# Fitting a nanobody to the helices of a DUF4404 protein

A lone histidine sits among glutamates, aspartates, arginines and a lysine on the helical surface of our target, a DUF4404 family protein from Pseudomonadota. The binder facing it is a nanobody. All structures and binding effects here are inferred by computation, not observed in experiments.

Target sequence: MLQPAEIQQRFSQIQQTVNQAEEVTRNDQGAPSDIRDCIQKIAHEMPEAQRVMQSNDQSNIIECIDRLEEMGDEVKRMCRTSQPSPQVASVVTRVHDVLSELKHQLH

Starting nanobody: QVQLVESGGGLVQAGGSLRLSCAASGSISSTSSMGWYRQAPGKQRELVAAITSSGGTLYADSVKGRFTISRDNAKNTVYLQMNSLKPGDTAVYYCNLWQWSGGRFGSYWGQGTQVTVSS

Predicted starting complex, target first:
Amino acid sequence: MLQPAEIQQRFSQIQQTVNQAEEVTRNDQGAPSDIRDCIQKIAHEMPEAQRVMQSNDQSNIIECIDRLEEMGDEVKRMCRTSQPSPQVASVVTRVHDVLSELKHQLH
Amino acid sequence: QVQLVESGGGLVQAGGSLRLSCAASGSISSTSSMGWYRQAPGKQRELVAAITSSGGTLYADSVKGRFTISRDNAKNTVYLQMNSLKPGDTAVYYCNLWQWSGGRFGSYWGQGTQVTVSS
């Protein structure tokens, strides 16, 4: 089981990855609107998720990451159907991967 | 599933106000988030405002100080008070709800309501 400091470090990396994905999807005129919207929704959830990750409530932490990872799964599915640019596909895949990694480390 | 019904759009002069409502029905999670997006002709859909079930808000920079989002959790209804409207606010406004139910993420959209701001 990860220690609280390790959870915070991993979540900080997730925050940076989501910020990068927001920038890429905002700047790519061809980015599908569904992908950009979903990345924005993940970003919108980050402040509440940060608060939860700082708690001692392990089951709430797991539930929170499970919800975020499902959003990562959804945006990755959108890449399969909309075929965005390589730059957009890359950042979406990375968002999915960092969320999935933390989920597996907490289960 | 989830159905969303928007109301309150219309034609208004610049400087005027409108209040949009969106009622959600169906299987609504206690952790759902709701928001408003808008799309003008020829432009990408953009987030206007969003609110979590706990009341946390987010606004686009272009509407801060003029628009206020609020939510009645008992009615599963989100509101957008739009003051000091400008012609650049003209768009179709869409209500959106996103949530997790049964371990699955879901995102649901209304049909949209037209807001037209004349100069």

Numbering is sequential along each chain, with no antibody scheme. At the start, the binder's CDR2 loop rests on that histidine, target His44. CDR1 touches target Glu45, CDR3 reaches from target Lys41 across to Glu70 and Met71, and the framework meets target Arg36 and Asp37. Each variant is built from the running best and compared with it.

## 1. Trp100Arg

Q: In what direction, if any, would Trp100Arg move binding?

A: Downward, by prediction. In CDR3, Trp100 lies against target Arg67, Glu70 and Met71 and hydrogen-bonds to the Arg67 backbone. The arginine variant has no reliable pose, perhaps because this design depends on the broad ring. The start remains the running best.

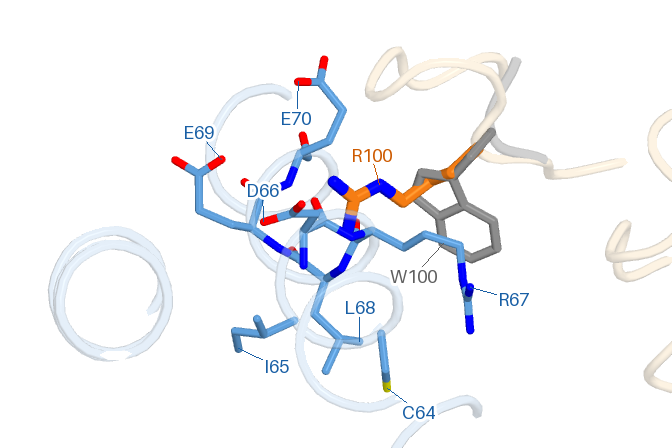
Trp100Arg overlaid on the earlier pose, with the old side chain gray, the new one orange, and target residues including Arg67 and Glu70 blue. Dashes in these pictures mark polar contacts in a single prediction; the text follows the consensus of the predictions, so the two can differ.

## 2. Ser54Leu/Leu58Ser

Q: Does Ser54Leu/Leu58Ser weaken binding?

A: No, it is predicted to strengthen it greatly. In CDR2, Leu54 rests against target Glu48, which serine only grazed. Ser58 keeps leucine's contact with target His44 and adds a hydrogen bond. The framework also gains hydrogen bonds to target Asp37 and Gln40. Neither swap can be credited alone, and both carry forward.

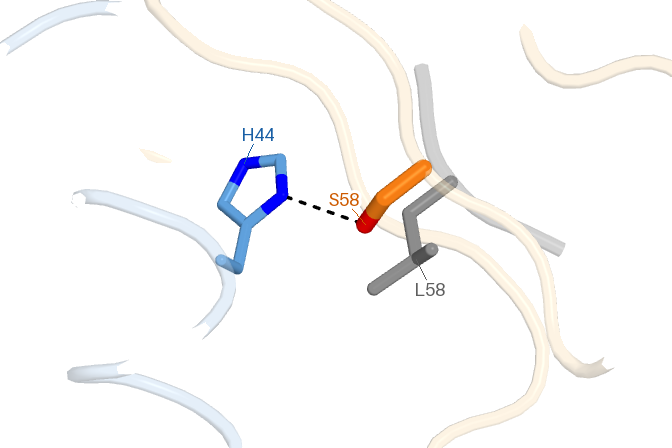
Leu58Ser beside target His44.

## 3. Ser58Gly/Gly103Ala

Q: What's the likely effect of Ser58Gly/Gly103Ala?

A: Likely a large loss in binding. Gly58 lacks the hydroxyl that bonds to target His44, while Ala103 adds a methyl in CDR3 near target Glu70. With no dependable pose, either could be responsible, and both are dropped.

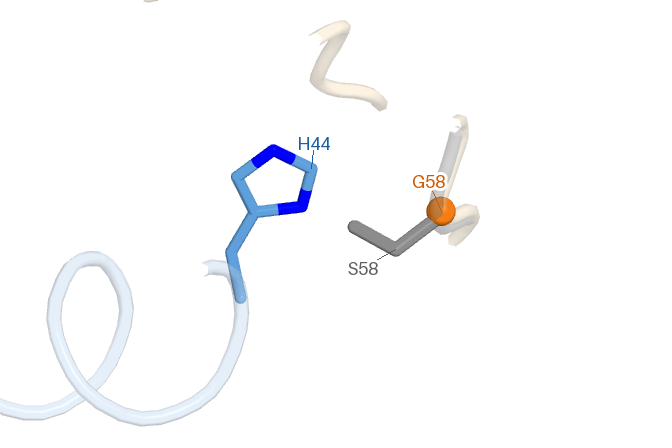
Ser58Gly overlaid on the earlier pose near target His44.

## 4. Thr52Phe/Trp98Tyr

Q: Can you tell me whether Thr52Phe/Trp98Tyr damages the interface?

A: Yes, predicted binding suffers badly. Thr52 in CDR2 hydrogen-bonds to target Glu48, and Trp98 in CDR3 covers target Lys41 and His44 while bonding to Glu45. The variant cannot be placed reliably. Phenylalanine may crowd its site, or tyrosine may miss the tryptophan's bonding geometry. Neither stays.

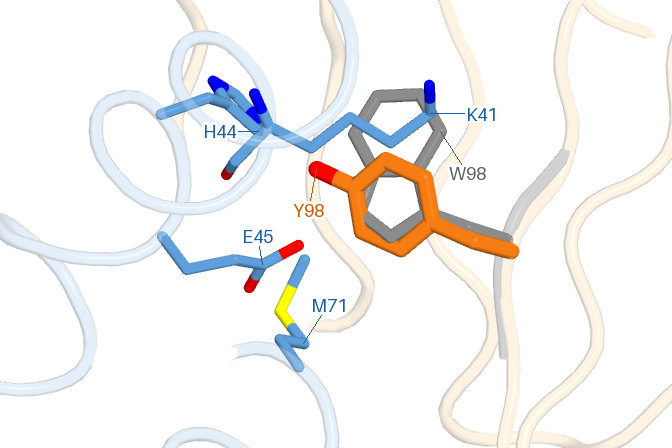
Trp98Tyr overlaid on the earlier pose among target Lys41, His44, Glu45 and Met71.

## 5. Ser58Ala/Phe105Lys

Q: Would Ser58Ala/Phe105Lys make a stronger or weaker binder?

A: Much weaker, as modelled. Ala58 cannot offer serine's hydrogen bond to target His44, and Lys105 replaces a CDR3 ring lying on target Glu70, Met71 and Glu74. Lysine near glutamates sounds attractive, but no convincing pose emerges, and the pair is discarded.

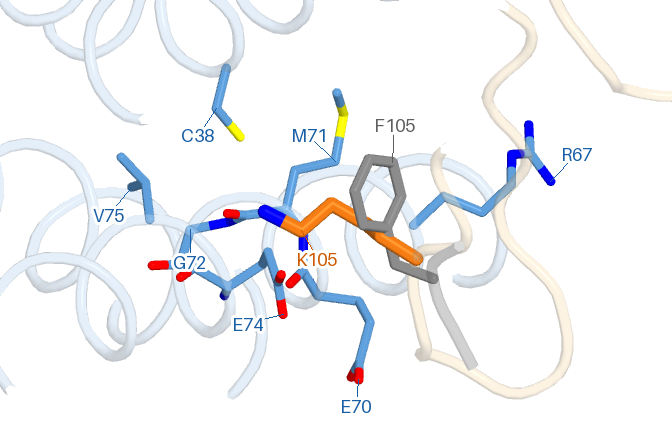
Phe105Lys overlaid on the earlier pose near target Cys38, Glu70, Met71 and Glu74.

## 6. Thr52Ile

Q: Would Thr52Ile count as affinity-maturing?

A: Yes, predicted affinity rises sharply. Threonine touches target His44 and hydrogen-bonds to Glu48, whereas isoleucine nestles against target Glu45 and Glu48. Glutamates have carbon stems, and covering these may be worth more than the lost bond. The framework also adds contacts with target Arg26, Gln40 and Lys41. Ile52 joins the running best.

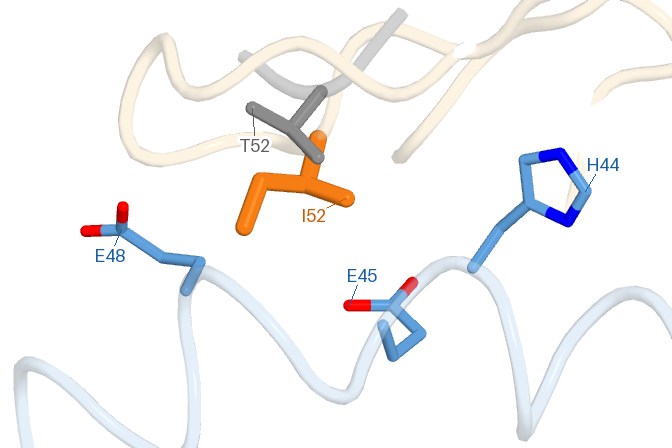
Thr52Ile with target His44, Glu45 and Glu48.

## 7. Gly56Asp/Tyr59Arg

Q: Which way, if any, would Gly56Asp/Tyr59Arg move binding?

A: Steeply downward, by prediction. The original CDR2 residues only brush target Glu48 and His44, and neither replacement finds a stable partner. The framework contacts just gained disappear. Losing glycine's flexibility may disturb the loop, though the pair cannot establish that. Both are dropped.

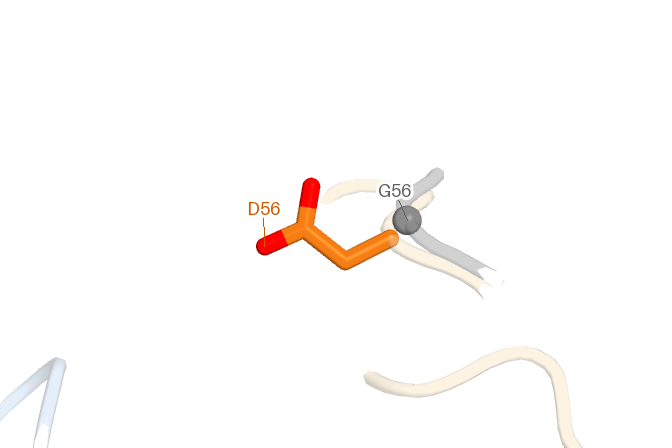
Gly56Asp, with the old binder overlaid on the new pose and no target residue close enough to draw.

## 8. Ser58Tyr/Gly103His

Q: Does Ser58Tyr/Gly103His weaken binding?

A: Yes, severely in the model. Tyr58 still touches target His44, and His103 gains a hydrogen bond to target Glu70. Elsewhere, however, the binder loses hydrogen bonds to target Glu45, Asp37 and Arg26. The extra bulk may shift the whole nanobody, and neither swap is kept.

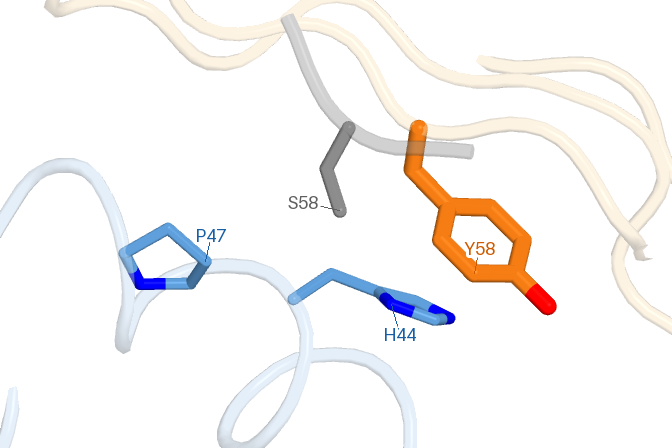
Ser58Tyr beside target His44 and Pro47.

## 9. Thr31Leu/Trp100Arg

Q: What's the likely effect of Thr31Leu/Trp100Arg?

A: Likely a gain in binding. In CDR1, Thr31 hardly reaches target Arg67, whereas Leu31 leans on target Glu63. Arg100 gives up tryptophan's contact with target Met71 but forms salt bridges with Glu63 and Glu70. CDR2 also gains hydrogen bonds to target Glu48.

Both swaps carry forward. Trp100Arg alone hurt the starting design, so its value seems to depend on Leu31, the intervening CDR2 swaps, or both.

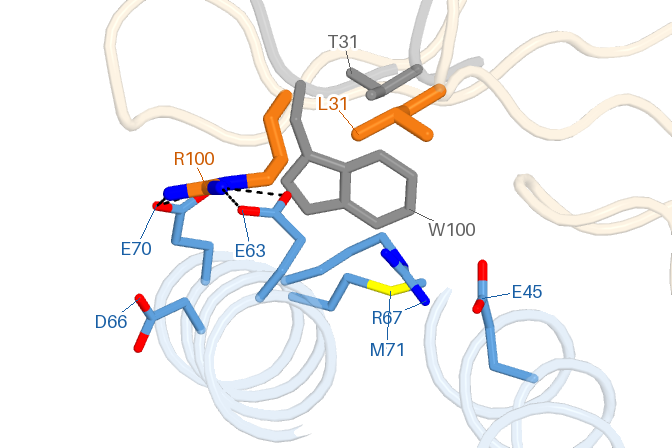
Thr31Leu/Trp100Arg among target residues including Glu63, Arg67, Glu70 and Met71.

## 10. Ile52Ser/Ser58Leu

Q: Can you tell me whether Ile52Ser/Ser58Leu damages the interface?

A: Yes, binding is expected to suffer greatly. Ser52 removes much of the surface covering target Glu45 and Glu48, while Leu58 restores the original bulk beside target His44. No trustworthy pose is available to separate these effects. The running best stands.

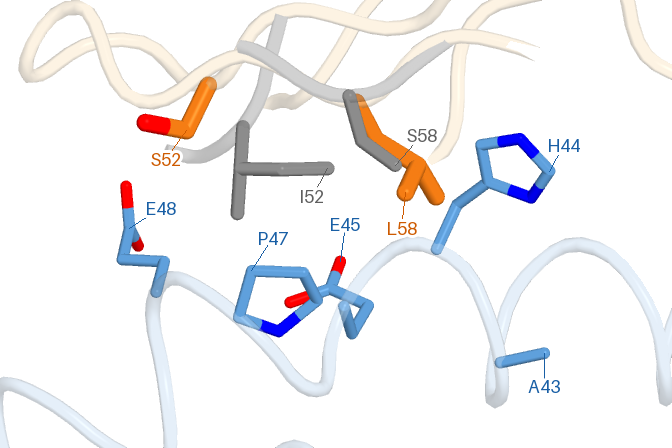
Ile52Ser/Ser58Leu overlaid on the earlier pose near target His44, Glu45 and Glu48.

## 11. Ser53Tyr

Q: Would Ser53Tyr make a stronger or weaker binder?

A: Neither; predicted binding is comparable. In CDR2, Ser53 hydrogen-bonds to target Glu48 and Arg67, while tyrosine lies against Arg67 instead. New CDR1 hydrogen bonds to that arginine may offset the losses. The running best keeps serine.

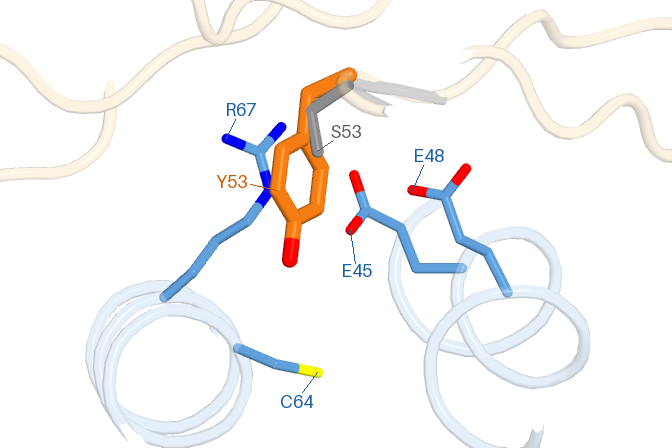
Ser53Tyr with target Glu45, Glu48, Cys64 and Arg67.

## 12. Leu54Ile/Gly56Arg

Q: Would Leu54Ile/Gly56Arg count as affinity-maturing?

A: No, computed affinity erodes sharply. Arg56 forms a salt bridge with target Glu48 but also approaches the like charge of target Arg51. Both swapped positions lose their backbone hydrogen bonds to Glu48, which the salt bridge may be unable to replace. Neither swap stays.

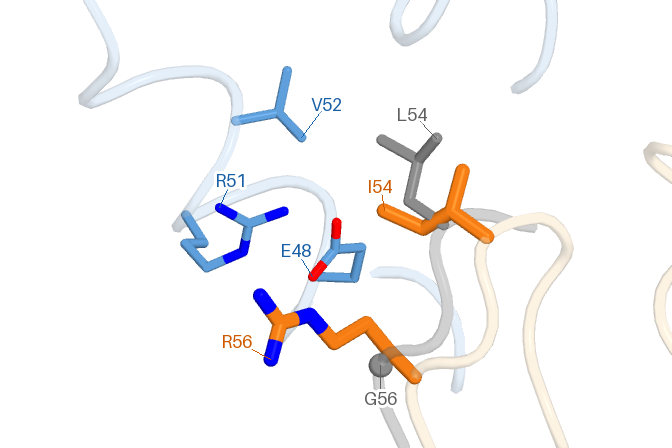
Leu54Ile/Gly56Arg with target Glu48, Arg51 and Val52.

## 13. Ser58Phe/Phe105Ile

Q: In what direction, if any, would Ser58Phe/Phe105Ile move binding?

A: Far downward, by prediction. Phe58 puts a large ring where serine meets target His44. Ile105 removes the ring now seated against target Cys38, Lys41, Met71 and Glu74. The pose is uncertain, so poor fit at either site is only a guess. Both are dropped.

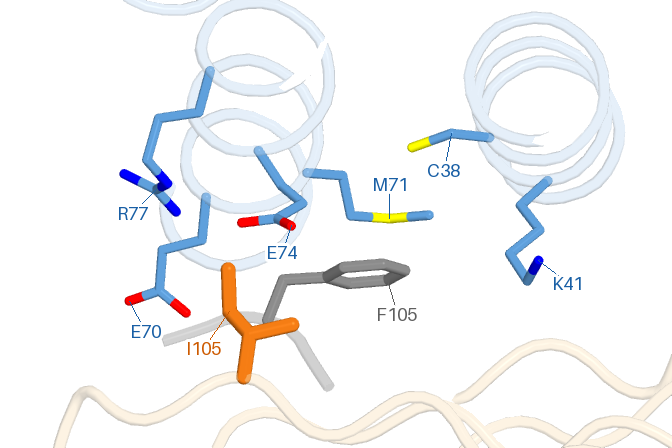
Phe105Ile overlaid on the earlier pose near target Cys38, Lys41, Met71 and Glu74.

## 14. Leu54Thr/Tyr59Arg

Q: Does Leu54Thr/Tyr59Arg weaken binding?

A: Yes, the predicted loss is large. Thr54 hydrogen-bonds to target Glu48 but lacks leucine's packing, and Arg59, like tyrosine, only skims target His44. Binder Ser53 and Gly55 lose their bonds to Glu48, suggesting a less well seated loop. The pair is set aside.

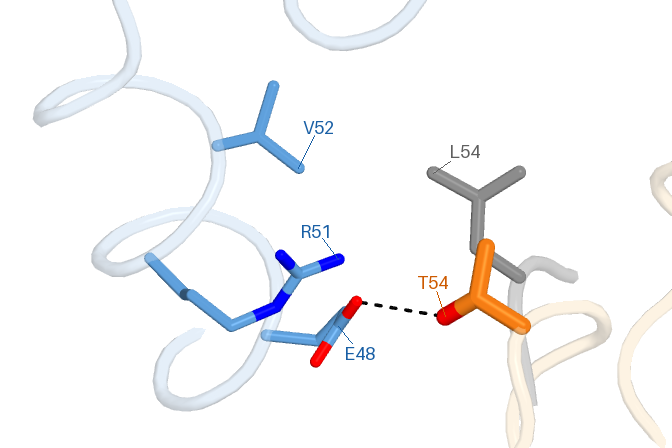
Leu54Thr with target Glu48, Arg51 and Val52.

## 15. Leu54Phe

Q: What's the likely effect of Leu54Phe?

A: Likely a loss in binding. Phenylalanine leaves target Glu48 and just grazes target Glu63. Binder positions 53 through 56 all lose their hydrogen bonds to Glu48, so leucine probably helps hold the loop around that carboxylate. Leu54 stays.

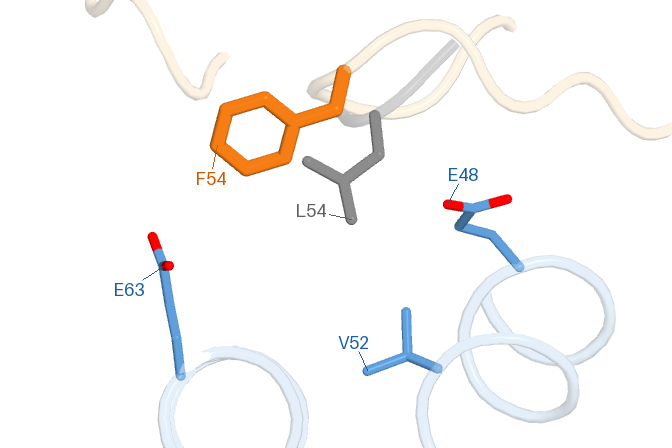
Leu54Phe with target Glu48, Val52 and Glu63.

## 16. Ser58Arg

Q: Can you tell me whether Ser58Arg damages the interface?

A: Yes, modelled binding suffers badly. Arginine keeps the contact with target His44 and reaches Pro47, but binder Tyr37 and Leu47 lose interactions with target Lys41, and binder Ala50 leaves His44. The long side chain may displace its neighbours. Ser58 stays.

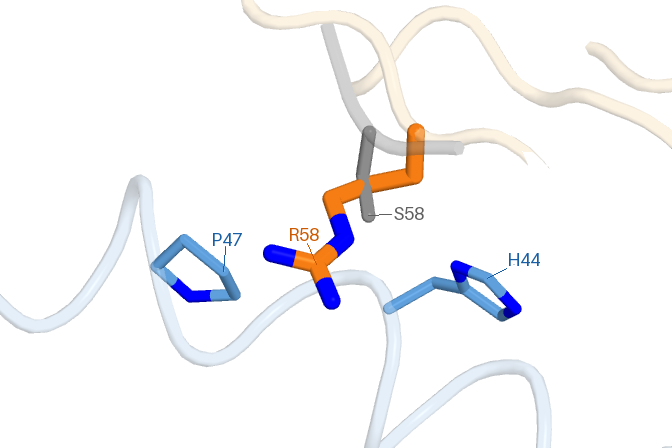
Ser58Arg beside target His44 and Pro47.

## 17. Phe105Ser

Q: Would Phe105Ser make a stronger or weaker binder?

A: Much weaker, by prediction. Serine is too small to span target Cys38, Lys41, Met71 and Glu74, and no reliable pose remains. This single swap suggests that the ring is an anchor, and Phe105 is retained.

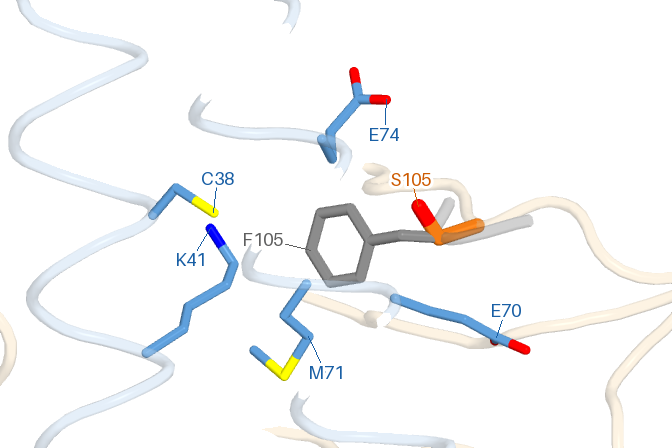
Phe105Ser overlaid on the earlier pose near target Cys38, Lys41, Met71 and Glu74.

## 18. Ser58Gly/Asn96Asp

Q: Would Ser58Gly/Asn96Asp count as affinity-maturing?

A: No, it erodes predicted affinity. In CDR3, Asp96 turns a hydrogen bond with target Lys41 into a salt bridge, but binder Tyr37 loses its own bond to that lysine. Gly58 nearly lets go of target His44. Either swap could explain the loss, and neither is kept.

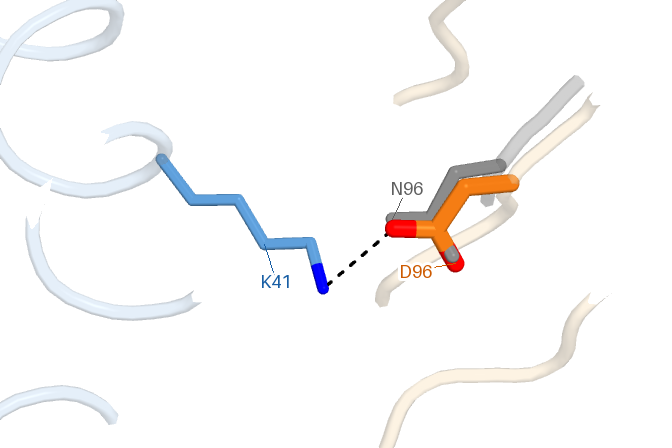
Asn96Asp beside target Lys41.

## 19. Gly56Lys/Arg100Leu

Q: Which way, if any, would Gly56Lys/Arg100Leu move binding?

A: Sharply downward, in the model. Leu100 cannot make arginine's salt bridges with target Glu63 and Glu70, and Lys56 replaces a glycine whose backbone bonds to target Glu48. Both are plausible costs, but there is no credible pose to check. The running best is unchanged.

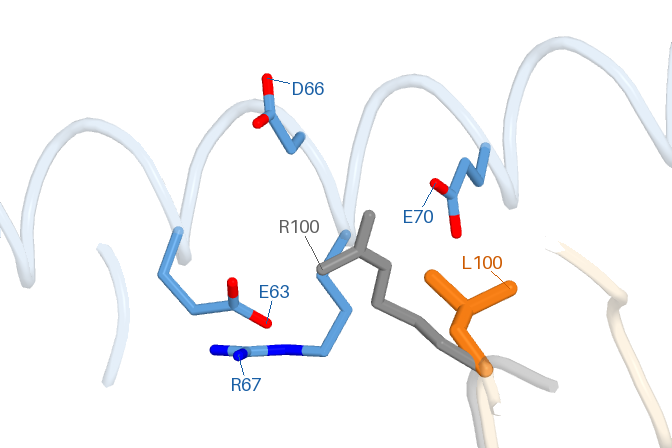
Arg100Leu overlaid on the earlier pose near target Glu63, Asp66, Arg67 and Glu70.

## What this target wants

The overall best is variant 9, carrying Thr31Leu/Thr52Ile/Ser54Leu/Leu58Ser/Trp100Arg. It is predicted to bind far better than the start, with a confidently modelled interface.

Final sequence: QVQLVESGGGLVQAGGSLRLSCAASGSISSLSSMGWYRQAPGKQRELVAAIISLGGTSYADSVKGRFTISRDNAKNTVYLQMNSLKPGDTAVYYCNLWQRSGGRFGSYWGQGTQVTVSS

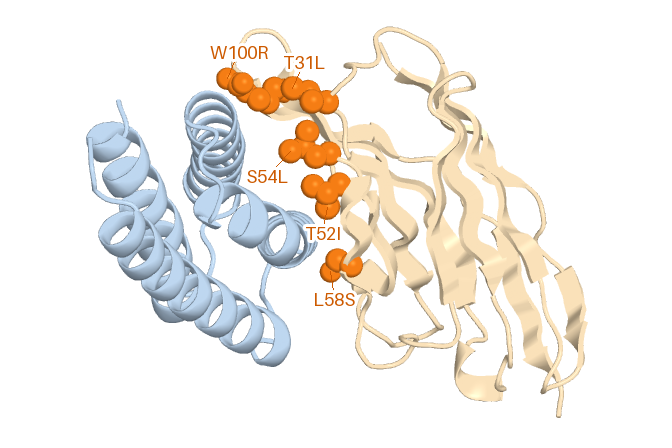
The final complex, with the target pale blue, the binder pale orange, and side chains that differ from the start as orange spheres.

In CDR2, the predictions favor aliphatic side chains against the target's glutamates: Ile52 on Glu45 and Glu48, and Leu54 on Glu48. Ile52 is the one gain traced to a single swap. Binder Ser53 and the backbone of positions 54 to 56 surround target Glu48 with hydrogen bonds, though position 53 tolerates tyrosine. Beside target His44, the favored residue is small, polar Ser58. Every variant replacing it fares worse, although only arginine is tested alone.

In CDR3, the predictions favor the Phe105 ring against target Cys38, Lys41 and Met71, with binder Trp98 and Asn96 also holding that lysine. Binder Arg100 suits target Glu63 and Glu70 when accompanied by Leu31 and the revised CDR2. Framework residues Tyr37, Arg45 and Leu47 complete the interface along target Asp37, Gln40 and Lys41.

The predictions argue against bulk at binder position 58, an aromatic ring at 54 and loss of the ring at 105. On the evidence of paired swaps only, they also discourage charges at 56 and 59. Even on this highly charged surface, a new salt bridge is not favored when it comes at the cost of the hydrogen bonds and packing around it.